Side-chain swaps in a nanobody directed at a Pyrobaculum HEPN domain protein

The target was a HEPN domain-containing protein from Pyrobaculum: MLDGAASELLKKVSEACRDEAFYRAHRDICIAARLALLNVKGGGVKLRPSLLRLESLSDKKAASYVLREIRREVGPVTDGESLKRAAAALVYRRLAERL

The binder began as this nanobody: QVQLVESGGGSVQAGGSLRLSCAASGSISSFNTVGWFRQAPGKEREGVAALIGVLSLTYYADSVKGRFTVSLDNAKNTVYLQMNSLKPEDTALYYCAAISNRASISVKPESMDYWGQGTQVTVSA

The site was largely helical. From the binder's CDR2 loop, Val54 lay against the target's Ala16 and Phe22, while Leu55, Ser56, Leu57 and Tyr59 met the target's Val13, Lys12, Leu9 and Met1, respectively. Target Asp3 formed a hydrogen bond with binder Thr58 and a salt bridge with framework Lys65. From CDR3, Ala103, Ile105 and Val107 covered the target's Ala21, His26, Arg98 and Leu99. Numbering is sequential along each chain and follows no antibody scheme.

All structures and binding effects described here were computed, and none was measured. Each variant was built on the best design so far, called the reference, and compared with it.

Owing to Ile52Tyr/Ser56Arg/Tyr59His, the complex was predicted to weaken. In the reference, these CDR2 residues had grazed the target's Leu99 and rested on its Lys12 and Met1, respectively. The variant could not be placed reliably on the target. Larger side chains at 52 and 56 may have crowded the interface, but no single swap could be blamed.

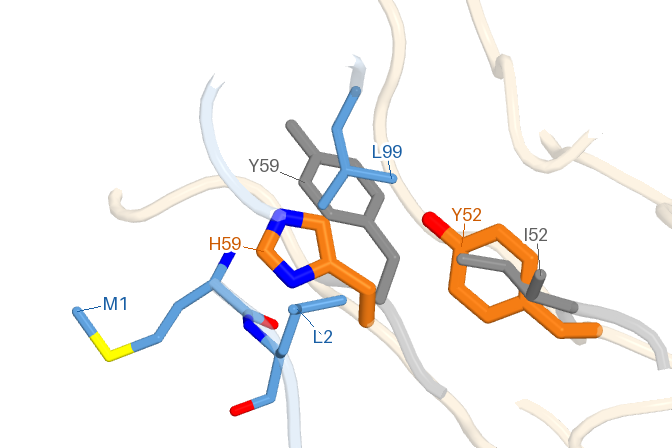
Tyr59His and Ile52Tyr laid onto the reference pose near target Met1, Leu2 and Leu99, with old side chains gray, new ones orange and target residues blue. Throughout, dashed lines are the polar contacts of just the one model drawn; the text follows the consensus of the predictions, so the two can differ.

Ala103Ile gave a worse predicted binder. This CDR3 alanine had sat against the target's Ala21 while its backbone hydrogen-bonded to the target's His26. With isoleucine, no dependable binding arrangement emerged. A backbone held so close to the target probably left little room for a branched side chain.

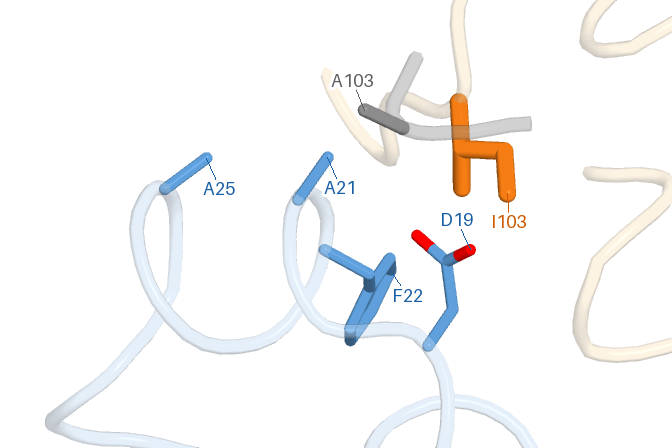
Ala103Ile beside target Asp19, Ala21, Phe22 and Ala25.

Judged against the reference, the Ala103Pro variant's predicted hold was looser, and its position on the target was uncertain. Proline is compact, but it restricts the backbone and lacks an amide hydrogen, and either property could have disturbed the bond to target His26. Alanine stayed.

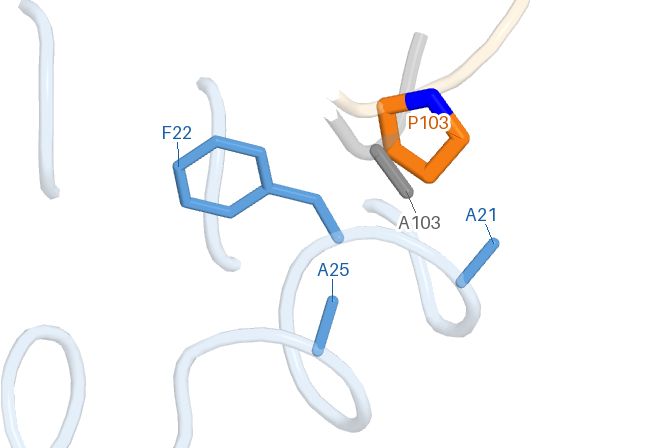
Ala103Pro beside target Ala21, Phe22 and Ala25.

Tyr59Phe was modeled next, and it appeared to leave binding about the same. Without its hydroxyl, the CDR2 ring lay against the target's Leu99 instead of Met1. Trading one nonpolar neighbor for another may have been an even exchange, and the starting design remained the reference.

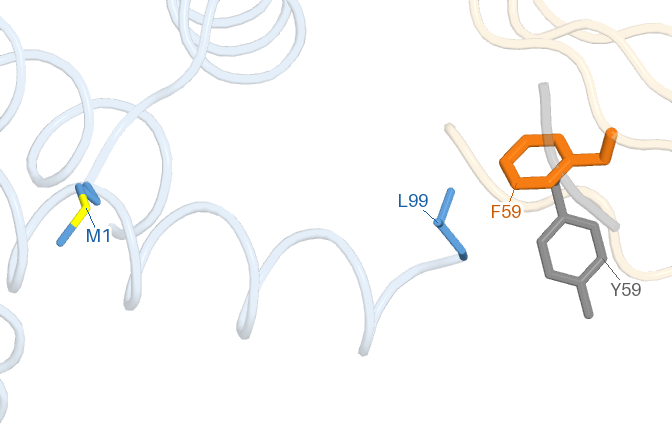
Tyr59Phe with target Met1 and Leu99.

Set against the reference, the Arg102His variant was predicted to bind more tightly. The CDR3 arginine had only brushed the target's Phe22, whereas histidine settled against the target's Asp19 and hydrogen-bonded to it. Elsewhere, binder Ser56 gained a backbone hydrogen bond to target Lys12, and binder Val54 left target Ala16. The shorter, stiffer histidine probably presented a donor where the carboxylate could accept it. The swap was carried forward.

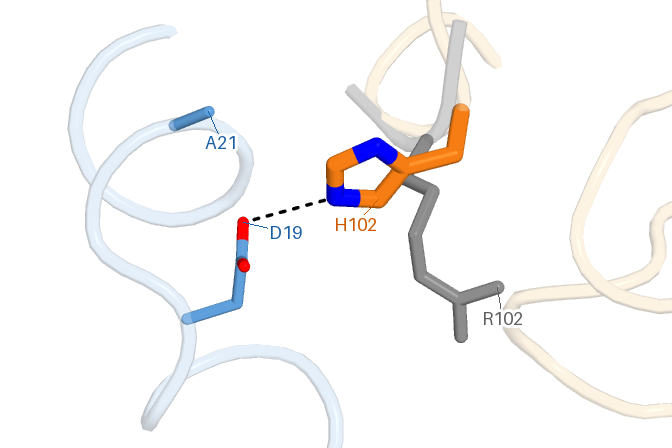
Arg102His with target Asp19 and Ala21.

With Phe31Tyr/Ser56Lys, the modeled complex strengthened, and both swaps were kept. Position 31, in CDR1, made no lasting contact with the target in either form. Binder Lys56 retained the backbone bond to target Lys12 but lost the serine's packing against it. These contacts did not explain the gain.

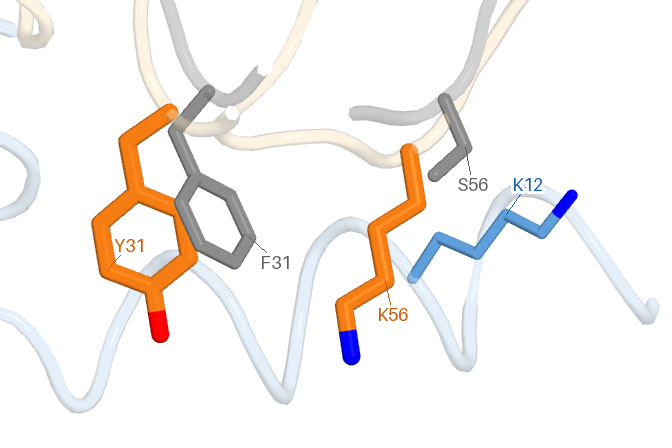
Ser56Lys and Phe31Tyr with target Lys12.

Val54Ile gave a better predicted binder. In the reference, valine had reached only the target's Phe22, but isoleucine spanned its Ala16, Asp19 and Phe22. Binder Ala103 also came against that phenylalanine. Isoleucine keeps valine's branching and adds one carbon, which apparently filled spare room between these target residues. This variant became the reference.

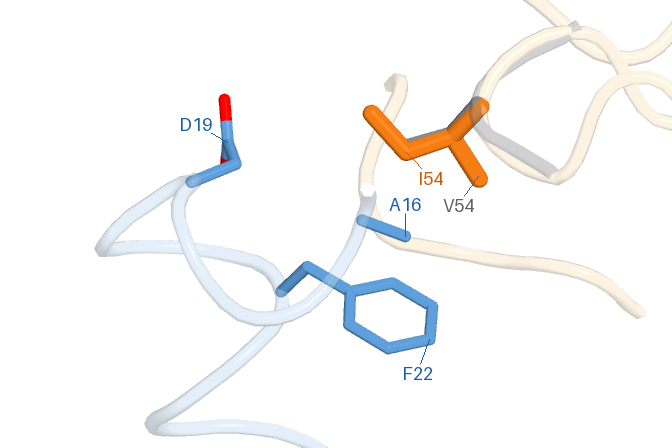
Val54Ile with target Ala16, Asp19 and Phe22.

Compared with that reference, the Tyr59Arg/Ala103Asn variant had a far looser predicted hold. Arg59 replaced a glancing contact with target Met1 by packing against target Ala96 and hydrogen-bonding to the backbone of target Leu95. Asn103 kept the alanine's contacts. The binder shifted, however, bringing its Leu55 and Ile105 onto target Leu95, while target Asp19 lost both the packing of binder Ile54 and the hydrogen bond from binder His102. The losses at Asp19 plausibly outweighed the gains, and neither swap was kept.

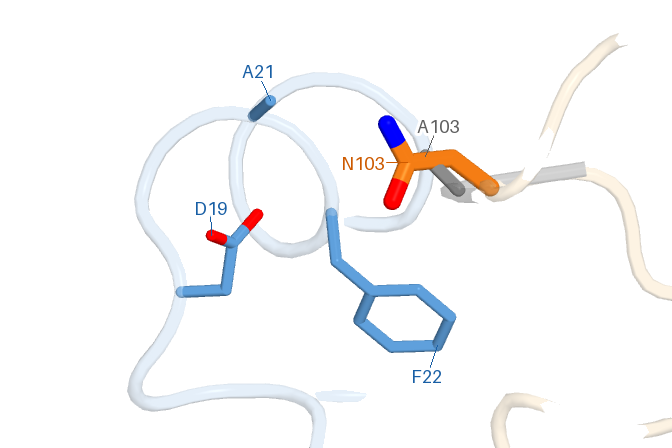
Ala103Asn with target Asp19, Ala21 and Phe22.

When Lys56Tyr/Ile105Phe/Ser106Pro was modeled, it appeared to impair binding severely. Lys56 had supplied the backbone bond to target Lys12, Ile105 had lain against target His26 and Arg98, and Ser106 had skimmed target Arg98 and Leu99. No trustworthy complex was obtained. The aromatic rings may have been too bulky, or proline may have distorted CDR3, but the effects could not be separated.

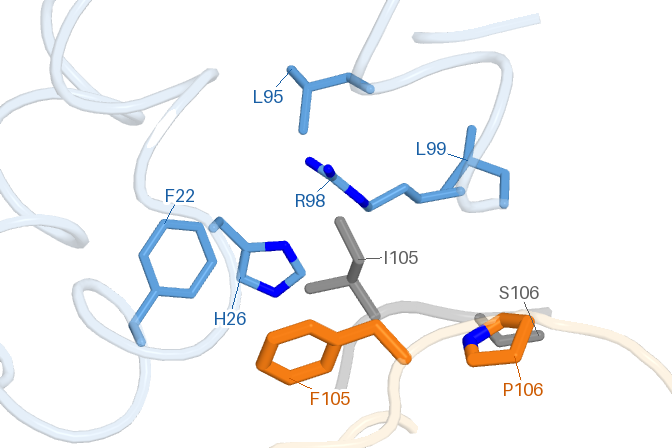
Ile105Phe and Ser106Pro laid onto the reference pose near target Phe22, His26, Leu95, Arg98 and Leu99.

Against the same reference, the Ile54Val/Thr58Pro/Ser106Thr variant was predicted to bind far more weakly, and its placement was unresolved. Valine undid the earlier extension toward target Ala16 and Asp19. Thr58 had hydrogen-bonded to target Asp3 through both backbone and side chain, a pattern proline cannot reproduce. Ser106 had made only marginal contact. The first two swaps were thus the likelier causes, though neither was isolated here.

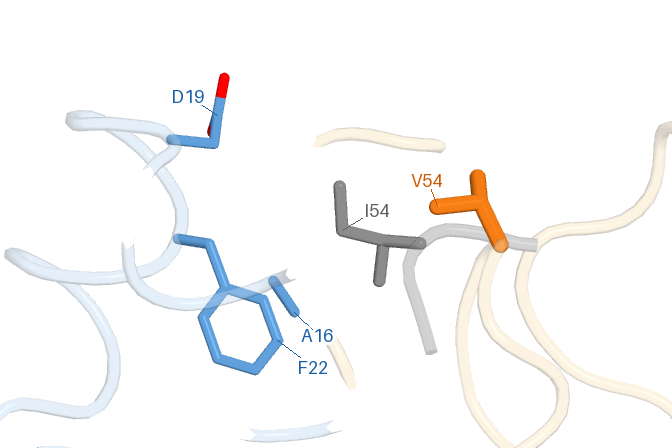
Ile54Val with target Ala16, Asp19 and Phe22.

Owing to Tyr31Asn/Leu57Met/Ser106Gly, the computed complex strengthened. Position 31 still had no steady partner, Met57 kept the leucine's contact with target Leu9 but not Lys12, and Gly106 stayed at the fringe of target Arg98 and Leu99. The new contacts arose elsewhere: binder Ile52 and Ile105 closed onto target Leu99, and binder Leu55 onto target Leu95. Glycine's flexibility may have let CDR3 settle toward these leucines, but the credit belonged to the set, which was carried forward whole.

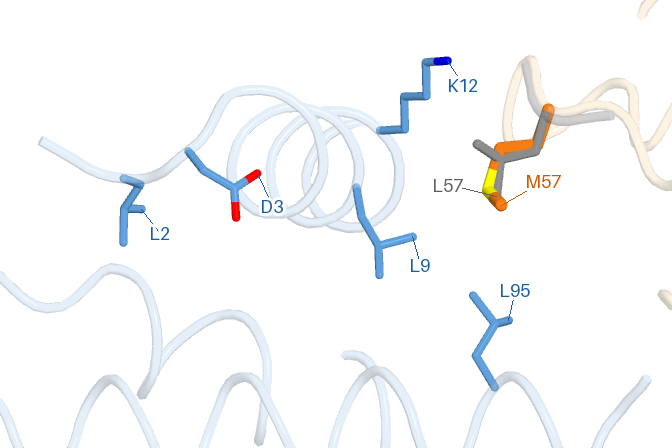
Leu57Met with target Leu2, Asp3, Leu9, Lys12 and Leu95.

Met57Thr brought essentially no change in predicted binding. Methionine had rested on the target's Leu9, which the shorter threonine scarcely reached. Close packing at this end of CDR2 therefore seemed to contribute little. The reference kept methionine.

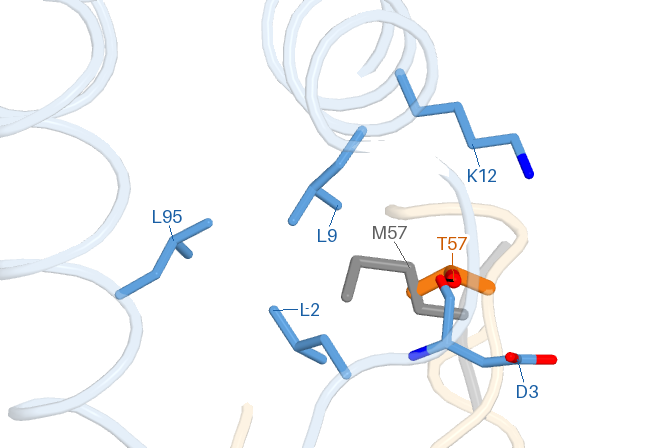
Met57Thr with target Leu2, Asp3, Leu9, Lys12 and Leu95.

Judged against the reference, the Ile54Thr/Gly106Ser variant's predicted hold was far looser. Thr54, smaller and more polar than isoleucine, retained target Phe22 but lost Ala16 and Asp19. Position 106 remained peripheral, yet binder Ile52 and Ile105 came away from target Leu99, and binder Ala103 from target Phe22. A hydrogen bond from binder Thr58 to target Asp3 and packing of binder Lys108 against target Leu99 did not compensate. The pair appeared to loosen both nonpolar patches at once.

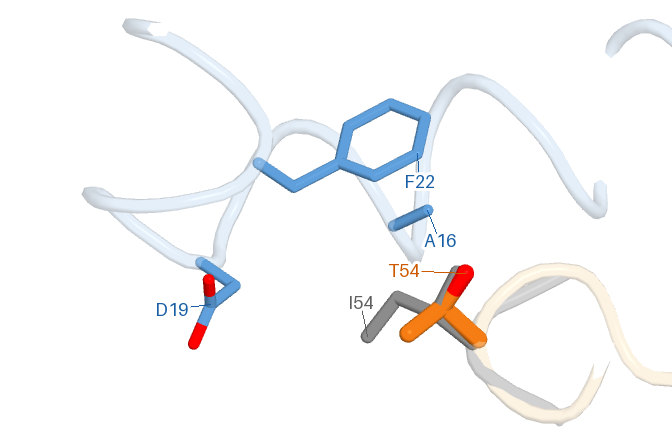
Ile54Thr with target Ala16, Asp19 and Phe22.

The next model carried Gly106Tyr/Lys108Gln, which appeared to impair binding. Tyr106 lay against the target's Arg98, which glycine had only grazed, while Gln108 gave up the lysine's faint contact with target Leu99. The cost may have come from lost loop flexibility or from the removed charge, but the contacts did not settle the matter.

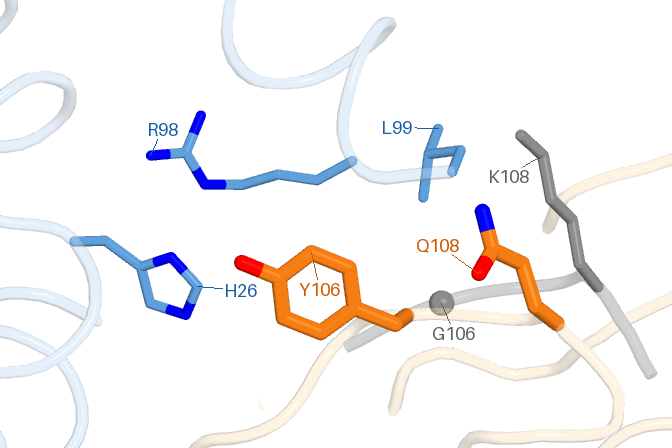
Gly106Tyr and Lys108Gln with target His26, Arg98 and Leu99.

The Ile105Leu variant and the reference were predicted to bind about equally. Leucine kept the contacts with target His26 and Arg98 and exchanged target Leu99 for Phe22. Moving the branch point apparently redistributed a similar amount of nonpolar surface, and isoleucine was retained.

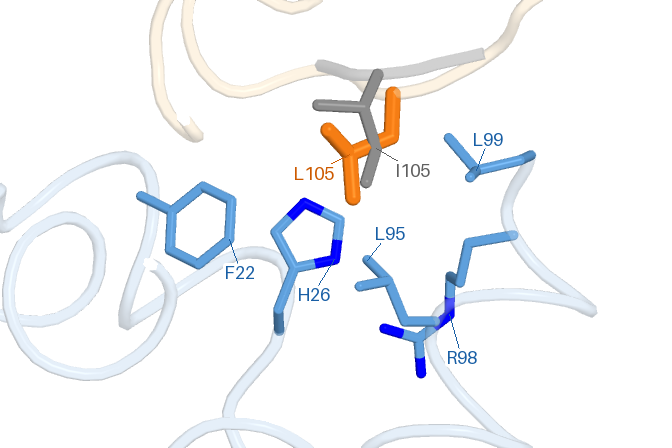
Ile105Leu with target Phe22, His26, Leu95, Arg98 and Leu99.

With Val107Tyr, the modeled complex stayed about as stable as before. Tyrosine rested on the target's Leu99 as valine had, while binder Ile52 lost its contact with that leucine. The larger ring may simply have made up for the packing that was lost. The swap was not adopted.

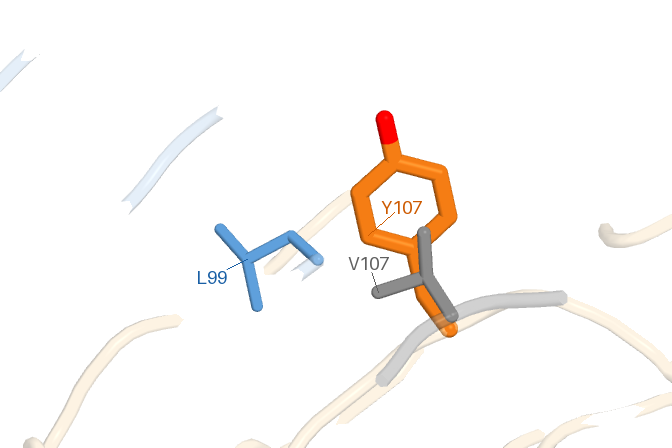
Val107Tyr with target Leu99.

The best design overall carried Phe31Asn/Val54Ile/Ser56Lys/Leu57Met/Arg102His/Ser106Gly. It was predicted to bind far better than the starting nanobody, and its interface was modeled with confidence. Its sequence was: QVQLVESGGGSVQAGGSLRLSCAASGSISSNNTVGWFRQAPGKEREGVAALIGILKMTYYADSVKGRFTVSLDNAKNTVYLQMNSLKPEDTALYYCAAISNHASIGVKPESMDYWGQGTQVTVSA

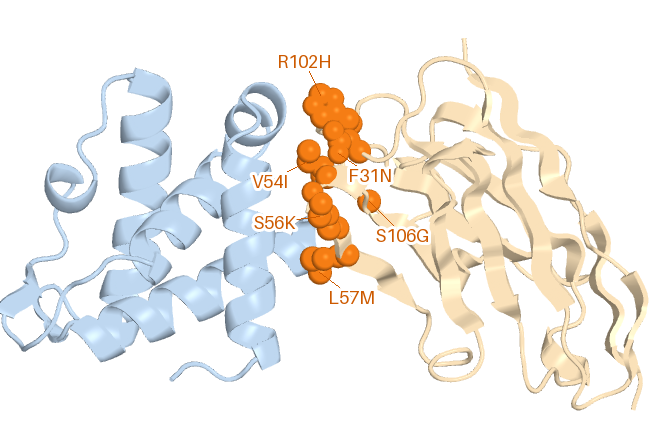
The whole final complex, with the target pale blue, the binder pale orange and the side chains that differ from the start as orange spheres.

The predictions favored a binder that covered two neighboring patches of the target. At the first, around target Ala16, Asp19, Ala21 and Phe22, they favored isoleucine at binder position 54 for its nonpolar reach and histidine at 102 for its hydrogen bond to Asp19, each supported by a single swap. Binder position 103 did best as a small alanine, with its backbone bonded to target His26.

At the second patch, around target Leu95, Arg98 and Leu99, they favored nonpolar side chains at binder positions 52, 55, 105 and 107, probably helped by glycine at 106, although that swap was never tested alone. The binder tolerated leucine at 105, tyrosine at 107, threonine at 57 and phenylalanine at 59. The predictions argued against isoleucine or proline at 103 and, on the weaker evidence of combined swaps, against a smaller or polar residue at 54, proline at 58 or 106, and tyrosine at 106. They also disfavored new contacts gained at the expense of the fit around target Asp19.